# Mutating a nanobody against ribosomal protein L22

The target is 60S ribosomal protein L22 from Candidatus Bathyarchaeota, or possibly one domain of it.

Target sequence: MEITVDASELKDEGKEVIQGLADFMKEKTRAEVTNESNKVKVKGETITVTKKYLRVLVKKYLHKAELKEYYRVISGDEDTLKIKERKIEED

Starting nanobody, numbered sequentially along the chain: QVQLVESGGGLVQAGGSLRLSCAASGIRFHRFVKAWYRQDPGKQRALVARISLSGSTKYDDSVKGRFTISRDNAKNTVHLQMNSLKPEDTAVYYCNADRTSQGLDYWGQGTQVTVSS

Computed backbone of the complex, before any changes:
Amino acid sequence: MEITVDASELKDEGKEVIQGLADFMKEKTRAEVTNESNKVKVKGETITVTKKYLRVLVKKYLHKAELKEYYRVISGDEDTLKIKERKIEED
Amino acid sequence: QVQLVESGGGLVQAGGSLRLSCAASGIRFHRFVKAWYRQDPGKQRALVARISLSGSTKYDDSVKGRFTISRDNAKNTVHLQMNSLKPEDTAVYYCNADRTSQGLDYWGQGTQVTVSS
Repeated sequence: MEITVDASELKDEGKEVIQGLADFMKEKTRAEVTNESNKVKVKGETITVTKKYLRVLVKKYLHKAELKEYYRVISGDEDTLKIKERKIEED
Repeated sequence: QVQLVESGGGLVQAGGSLRLSCAASGIRFHRFVKAWYRQDPGKQRALVARISLSGSTKYDDSVKGRFTISRDNAKNTVHLQMNSLKPEDTAVYYCNADRTSQGLDYWGQGTQVTVSS
């Protein structure tokens, strides 16, 4: 089972933030995790690598990185989650 | 109405320091990538320093180790601490708040920094 987390919208935060997500997911899932072109791919056993579980992990990471106010997680196409920028409202 | 207002520029001798400040109104600054740019006569504005939403920083190679960008989200400000100034640092410095992905890109009026030898 392979699930992609599309972190393309985090690119302005820097490579280190996206790599931090990949490292966090590897730590928590113990799965094979790669980061290429701002896409974090998690590959492992179907019982462990699920969209539901990875969504929780991405949310936890965004909170830890103090980014949850600025980004949210949505479902993408088949086996994809997307980190999506929240709309900015002017004062 | 969105405004970015720079302050702290001026004339300083080489080796000296300046601290630039930028205060924002009409926007919540923490929601933007903030940056300082410089402009030399007849040239396009060039990035000097940048701070992301999470606080990650990036610097032009010519200023690394001498300049520090910092922010104060509660006061709606961003700063540039400029140490060990050189005559080559002479330029107009602009504050920038950017979320181009959402069609938002704001600029201050600029503040002159002049470094004499």

All structures and outcomes here are computed, and none has been checked by experiment.

## S54T

The first mutant adds a methyl group to S54 in the nanobody's CDR2. This serine hydrogen-bonds to target E13 through both backbone and side chain, and rests against target L67. With threonine, computed binding goes down sharply, and the nanobody can no longer be placed reliably. Since the hydroxyl is retained, the extra branch may be too much for a tight site.

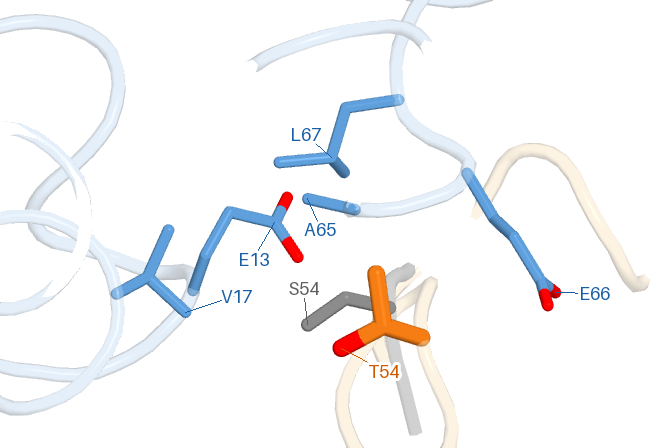
S54T near target E13 and L67, with the old side chain in gray, the new one in orange and target residues in blue. The close-ups each come from a single predicted structure, whose polar contacts are dashed; the text counts only contacts that most of the models share.

## S54Q

Glutamine puts a longer polar side chain where S54 meets target E13 and L67. The mutant ranks far lower than the parent sequence and yields no trustworthy complex. Glutamine has no beta branch, so size is the more likely common problem.

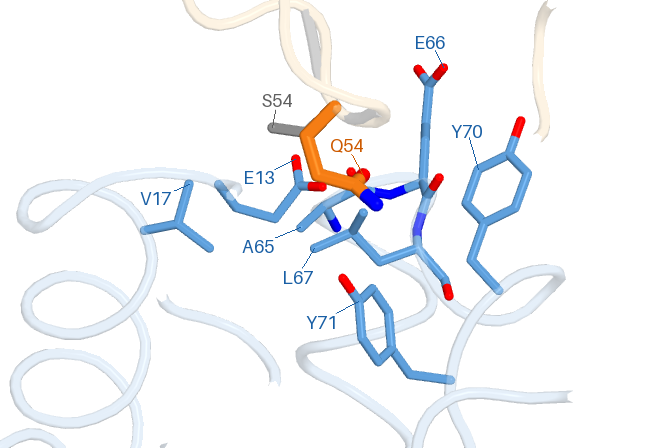
S54Q laid onto the parent's pose, near target E13, L67 and Y70.

## S101M

In CDR3, S101 hydrogen-bonds to target E85. Replacing it with methionine sends computed binding steeply down. The docking is too uncertain to read contacts from, but a hydrophobic chain is plausibly a poor substitute for a hydroxyl beside a carboxylate.

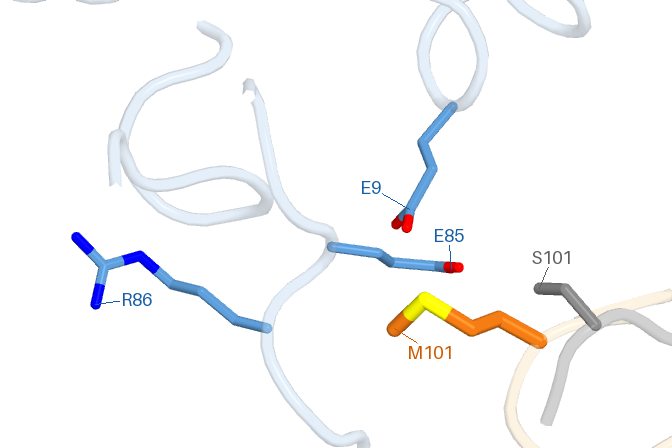
S101M laid onto the parent's pose, near target E9, E85 and R86.

## R28L and S54L

Leucine replaces both R28, a CDR1 residue with no persistent target contact, and S54, the partner of target E13 and L67. This mutant ranks much lower, without a dependable binding mode. The mutations cannot be separated, although the result fits the idea that position 54 has little spare room.

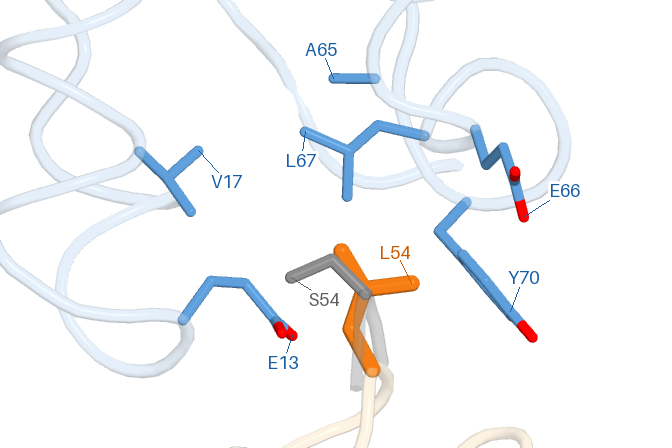
S54L with target E13, V17, L67 and Y70.

## R31Y and S56Y

R31 in CDR1 lies against target Y70 and I88, while S56 in CDR2 only grazes target E13 and V17. When both become tyrosine, computed binding goes down, so the starting design remains the parent sequence.

Y31 keeps only the contact with target I88, and Y56 settles against target E13 and G14. Elsewhere, binder R28 gains a salt bridge to target D91, but binder R50 and Q102 lose hydrogen bonds to target D12 and E85, respectively, and binder L53 loses its packing against E13. Those losses may outweigh the gains.

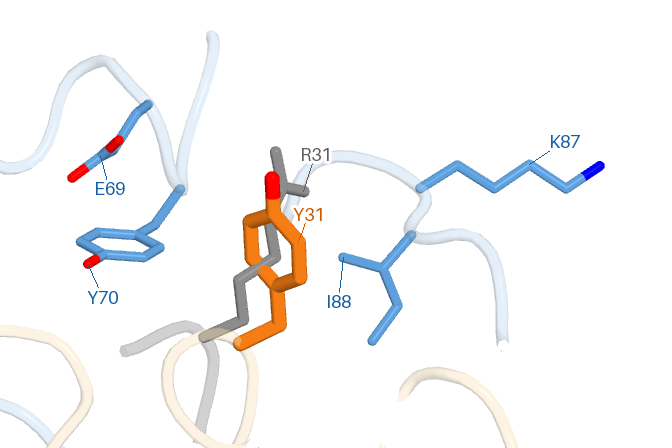
R31Y beside target Y70, K87 and I88.

## F32W

F32 in CDR1 sits against target I88, and tryptophan enlarges its ring. The mutant ranks lower. No reliable arrangement of the complex emerges, so it is only a guess that the indole is too bulky here.

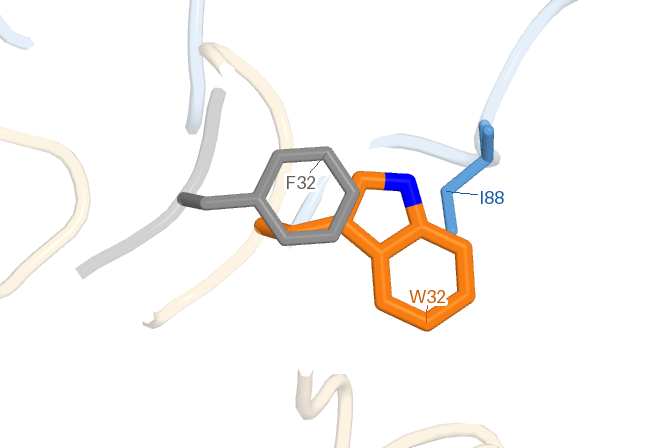
F32W next to target I88.

## R28T and S101R

This mutant changes R28, which has no lasting partner on the target, to threonine, and S101, hydrogen-bonded to target E85, to arginine. Computed binding goes up, and both mutations enter the parent sequence.

T28 still makes no regular contact. R101, however, forms salt bridges with target D12 and E85, lies along E9 and E85, and hydrogen-bonds to the E9 backbone. A long, positive side chain suits this acidic patch, offering the charge that methionine lacks. That makes R101 the likelier contributor, though this pair alone cannot establish it.

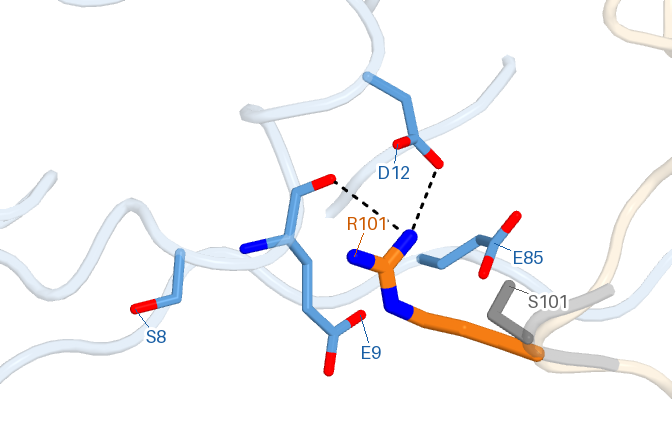
S101R among target E9, D12 and E85.

## R31N and R101N

Asparagine replaces R31, now only brushing target residues such as Y70 and I88, and R101, which engages target E9, D12 and E85. The result ranks below the new parent sequence.

N31 remains marginal, while N101 holds target E85 but reaches neither E9 nor D12. Binder R50 trades its salt bridge with D12 for a backbone hydrogen bond, and binder D98 ends up near that same aspartate. Poorer charge matching is a reasonable explanation, though either mutation could contribute.

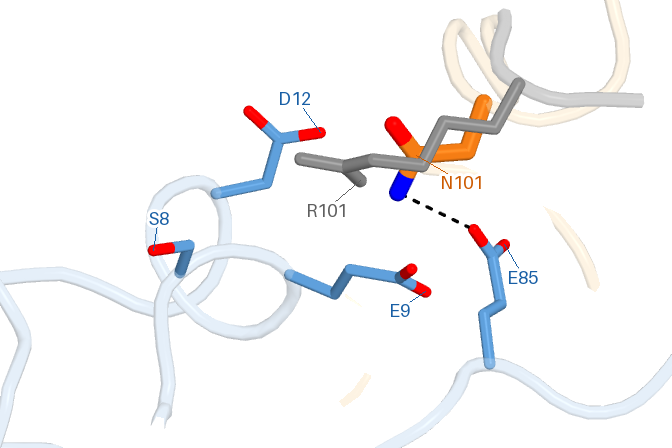
R101N with target E9, D12 and E85.

## Q102N

Q102 in CDR3 hydrogen-bonds to the backbone of target R86 and I88 and leans on K87. Asparagine keeps the amide but is one methylene shorter. Computed binding falls a long way, and the nanobody's placement becomes uncertain. Backbone partners have little freedom to adjust, so the amide probably needs glutamine's full reach.

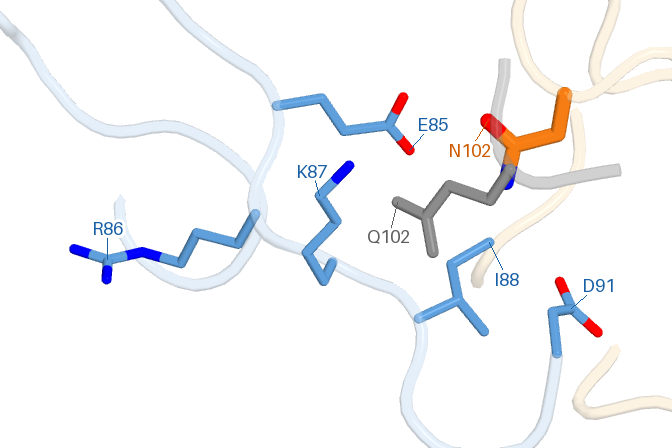
Q102N beside target R86, K87 and I88.

## R31Y

Tyrosine returns to position 31, this time alone, replacing an arginine that skims target E69, Y70, K87, I88 and D91. The mutant ranks lower. The ring does make closer contact with target Y70 and I88, but neighbouring binder H30 loses its hydrogen bond to Y70. The added packing apparently fails to pay for that bond.

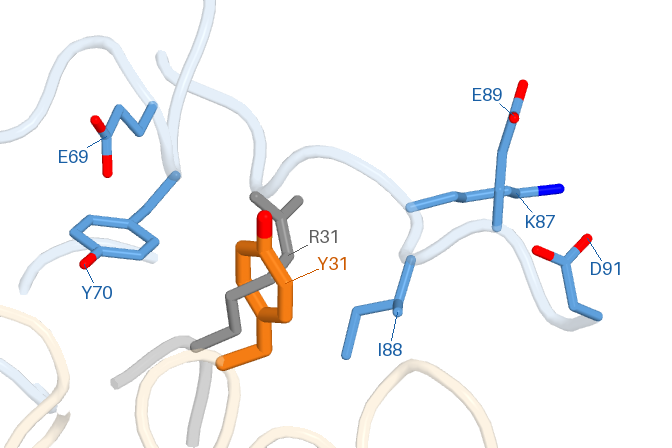
R31Y with target E69, Y70, I88 and D91.

## S52A

S52 in CDR2 touches target E13 and hydrogen-bonds to it, and alanine removes its hydroxyl. Computed binding rises, and S52A is carried forward.

A52 still rests against E13. Binder R50 exchanges its salt bridge with target D12 for a bond to that residue's backbone, and binder R99 loses a bond to the backbone of target R86. These contacts do not readily explain the gain. Perhaps E13, already bonded to binder L53 and S54, gets too little from another hydroxyl to justify burying it.

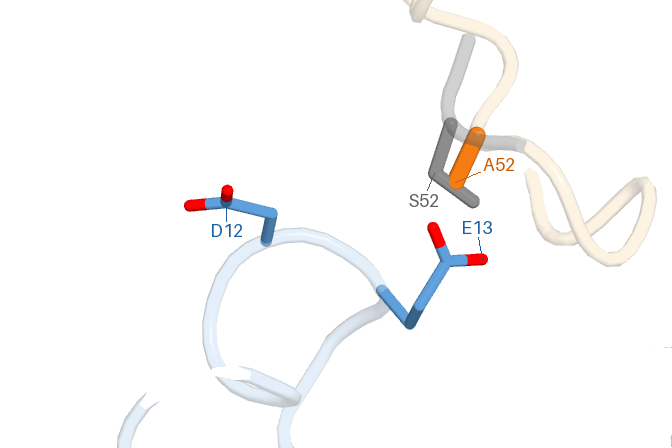
S52A beside target D12 and E13.

## R101S

This mutation restores the original serine in place of R101, the partner of target E9, D12 and E85. The reversion ranks lower. Serine keeps only a hydrogen bond to E85, and binder D98 again sits close to the like-charged target D12. Because T28 stays in place, this comparison shows that the arginine helps in its own right, probably through both reach and charge.

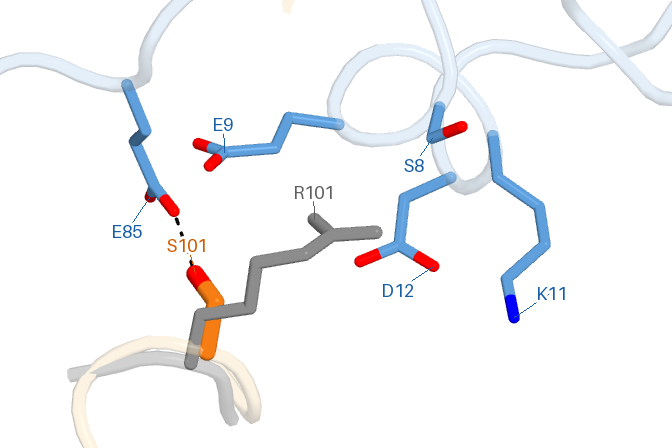
R101S near target E9, D12 and E85.

## R50S

R50 in CDR2, which hydrogen-bonds to the backbone of target D12, is shortened to serine. Computed binding goes down. S50 makes no sustained contact, and although binder R99 picks up a salt bridge to D12, that does not make up the difference. The lost bond, or the reduced positive charge near an acidic surface, may be responsible.

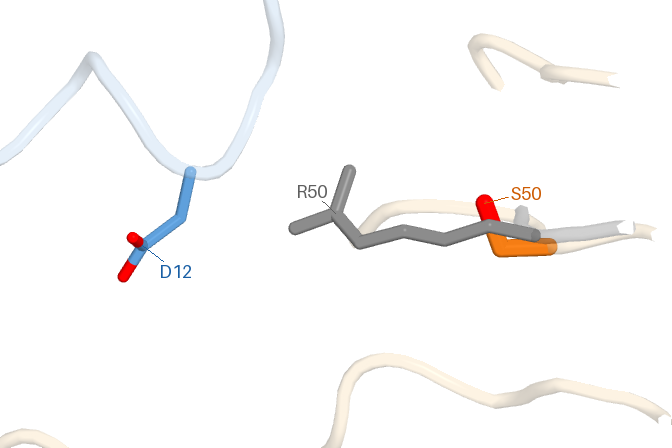
R50S with target D12.

## V33F and L104M

V33 in CDR1, which has no consistent target contact, becomes phenylalanine, while L104 in CDR3, lying against target I88, becomes methionine. The mutant ranks higher and becomes the parent sequence.

F33 reaches target D12 and E13, and M104 preserves the I88 contact. Binder H30 adds a hydrogen bond from its backbone to target Y70, while binder R50 and R101 lose their bonds to the target backbone and binder R31 slips off I88. The new ring plausibly fills unused space, but neither mutation is tested alone.

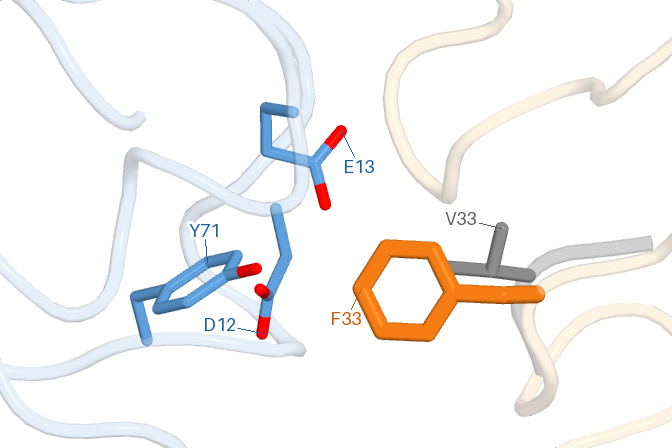
V33F near target D12, E13 and Y71.

## L53Y and S56Y

Tyrosines replace two CDR2 residues: L53, which nestles against target E13, Y70 and Y71 and bonds to E13 through its backbone, and S56, at the fringe of target E13 and V17. Computed binding is essentially unchanged, and the parent sequence is kept.

Y53 retains leucine's contacts and adds a hydrogen bond to target E85, while Y56 meets target E13 and G14. Against these and other gains, binder H30 loses its backbone bond to target Y70, F33 its contact with target E13, and S54 its contact with target L67. The changes seem to cancel.

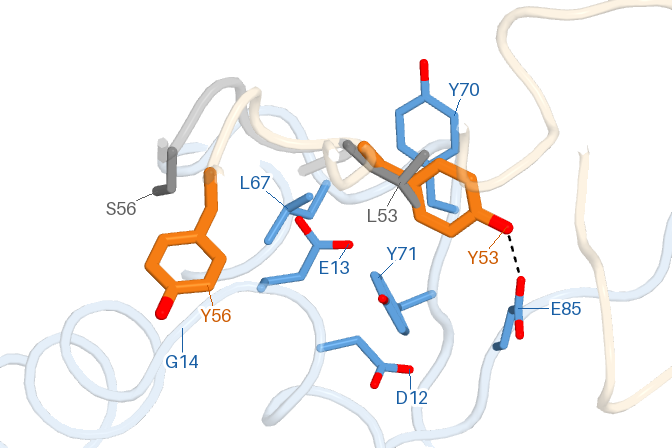
L53Y and S56Y with target E13, G14, Y70, Y71 and E85.

## F33W and A52I

Both mutations add bulk, with tryptophan replacing F33 against target D12 and E13, and isoleucine replacing A52 against the same glutamate. The mutant ranks far lower.

W33 contacts only D12, while I52 stays on E13. Despite some new contacts with the target's C-terminal loop, binder H30 loses its hydrogen bonding to target Y70, and binder L53 comes away from target Y71. Crowding around E13 may shift the nanobody, though the effect cannot be assigned to either mutation.

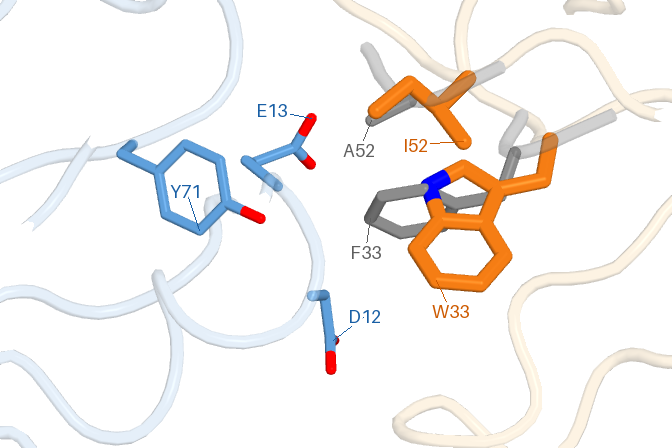
F33W and A52I near target D12, E13 and Y71.

## The final design: R28T, V33F, S52A, S101R and L104M

The best design overall is the parent sequence established by V33F and L104M. It ranks far higher than the start, and its interface is predicted with confidence.

Final sequence: QVQLVESGGGLVQAGGSLRLSCAASGITFHRFFKAWYRQDPGKQRALVARIALSGSTKYDDSVKGRFTISRDNAKNTVHLQMNSLKPEDTAVYYCNADRTRQGMDYWGQGTQVTVSS

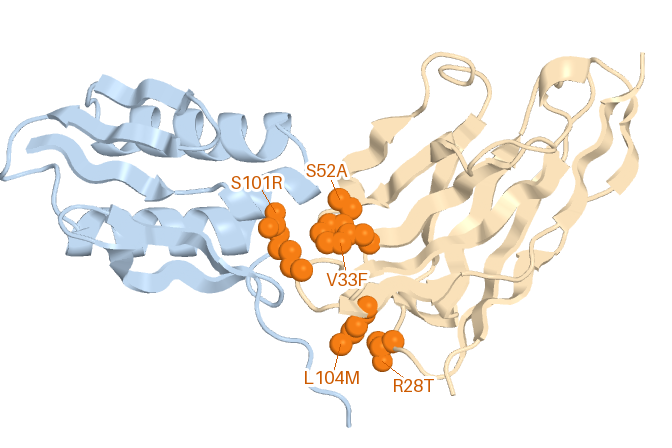
The final complex, with the target in pale blue, the nanobody in pale orange and side chains that differ from the start as orange spheres.

Against the target's acidic E9, D12 and E85, the predictions favor long, positive side chains. Binder R101 bridges D12 and E85, with R99 also pairing with E85. Arginine is preferred to serine at binder position 50 too, although it has no persistent contact in the final model.

Around target E13, they favor small residues at binder positions 52 and 54, alanine and serine respectively, alongside packing from F33 and L53. Binder H30 hydrogen-bonds to target Y70. Along the target's C-terminal loop, binder F32 and M104 provide hydrophobic cover for I88, and Q102 has the length to bond with the backbone.

The predictions argue against enlarging S54 or F32, adding bulk at 33 and 52 together, shortening Q102, putting tyrosine at 31, or removing the charge at 101. Extra aromatic contacts appear to offer little when they come at the expense of existing hydrogen bonds.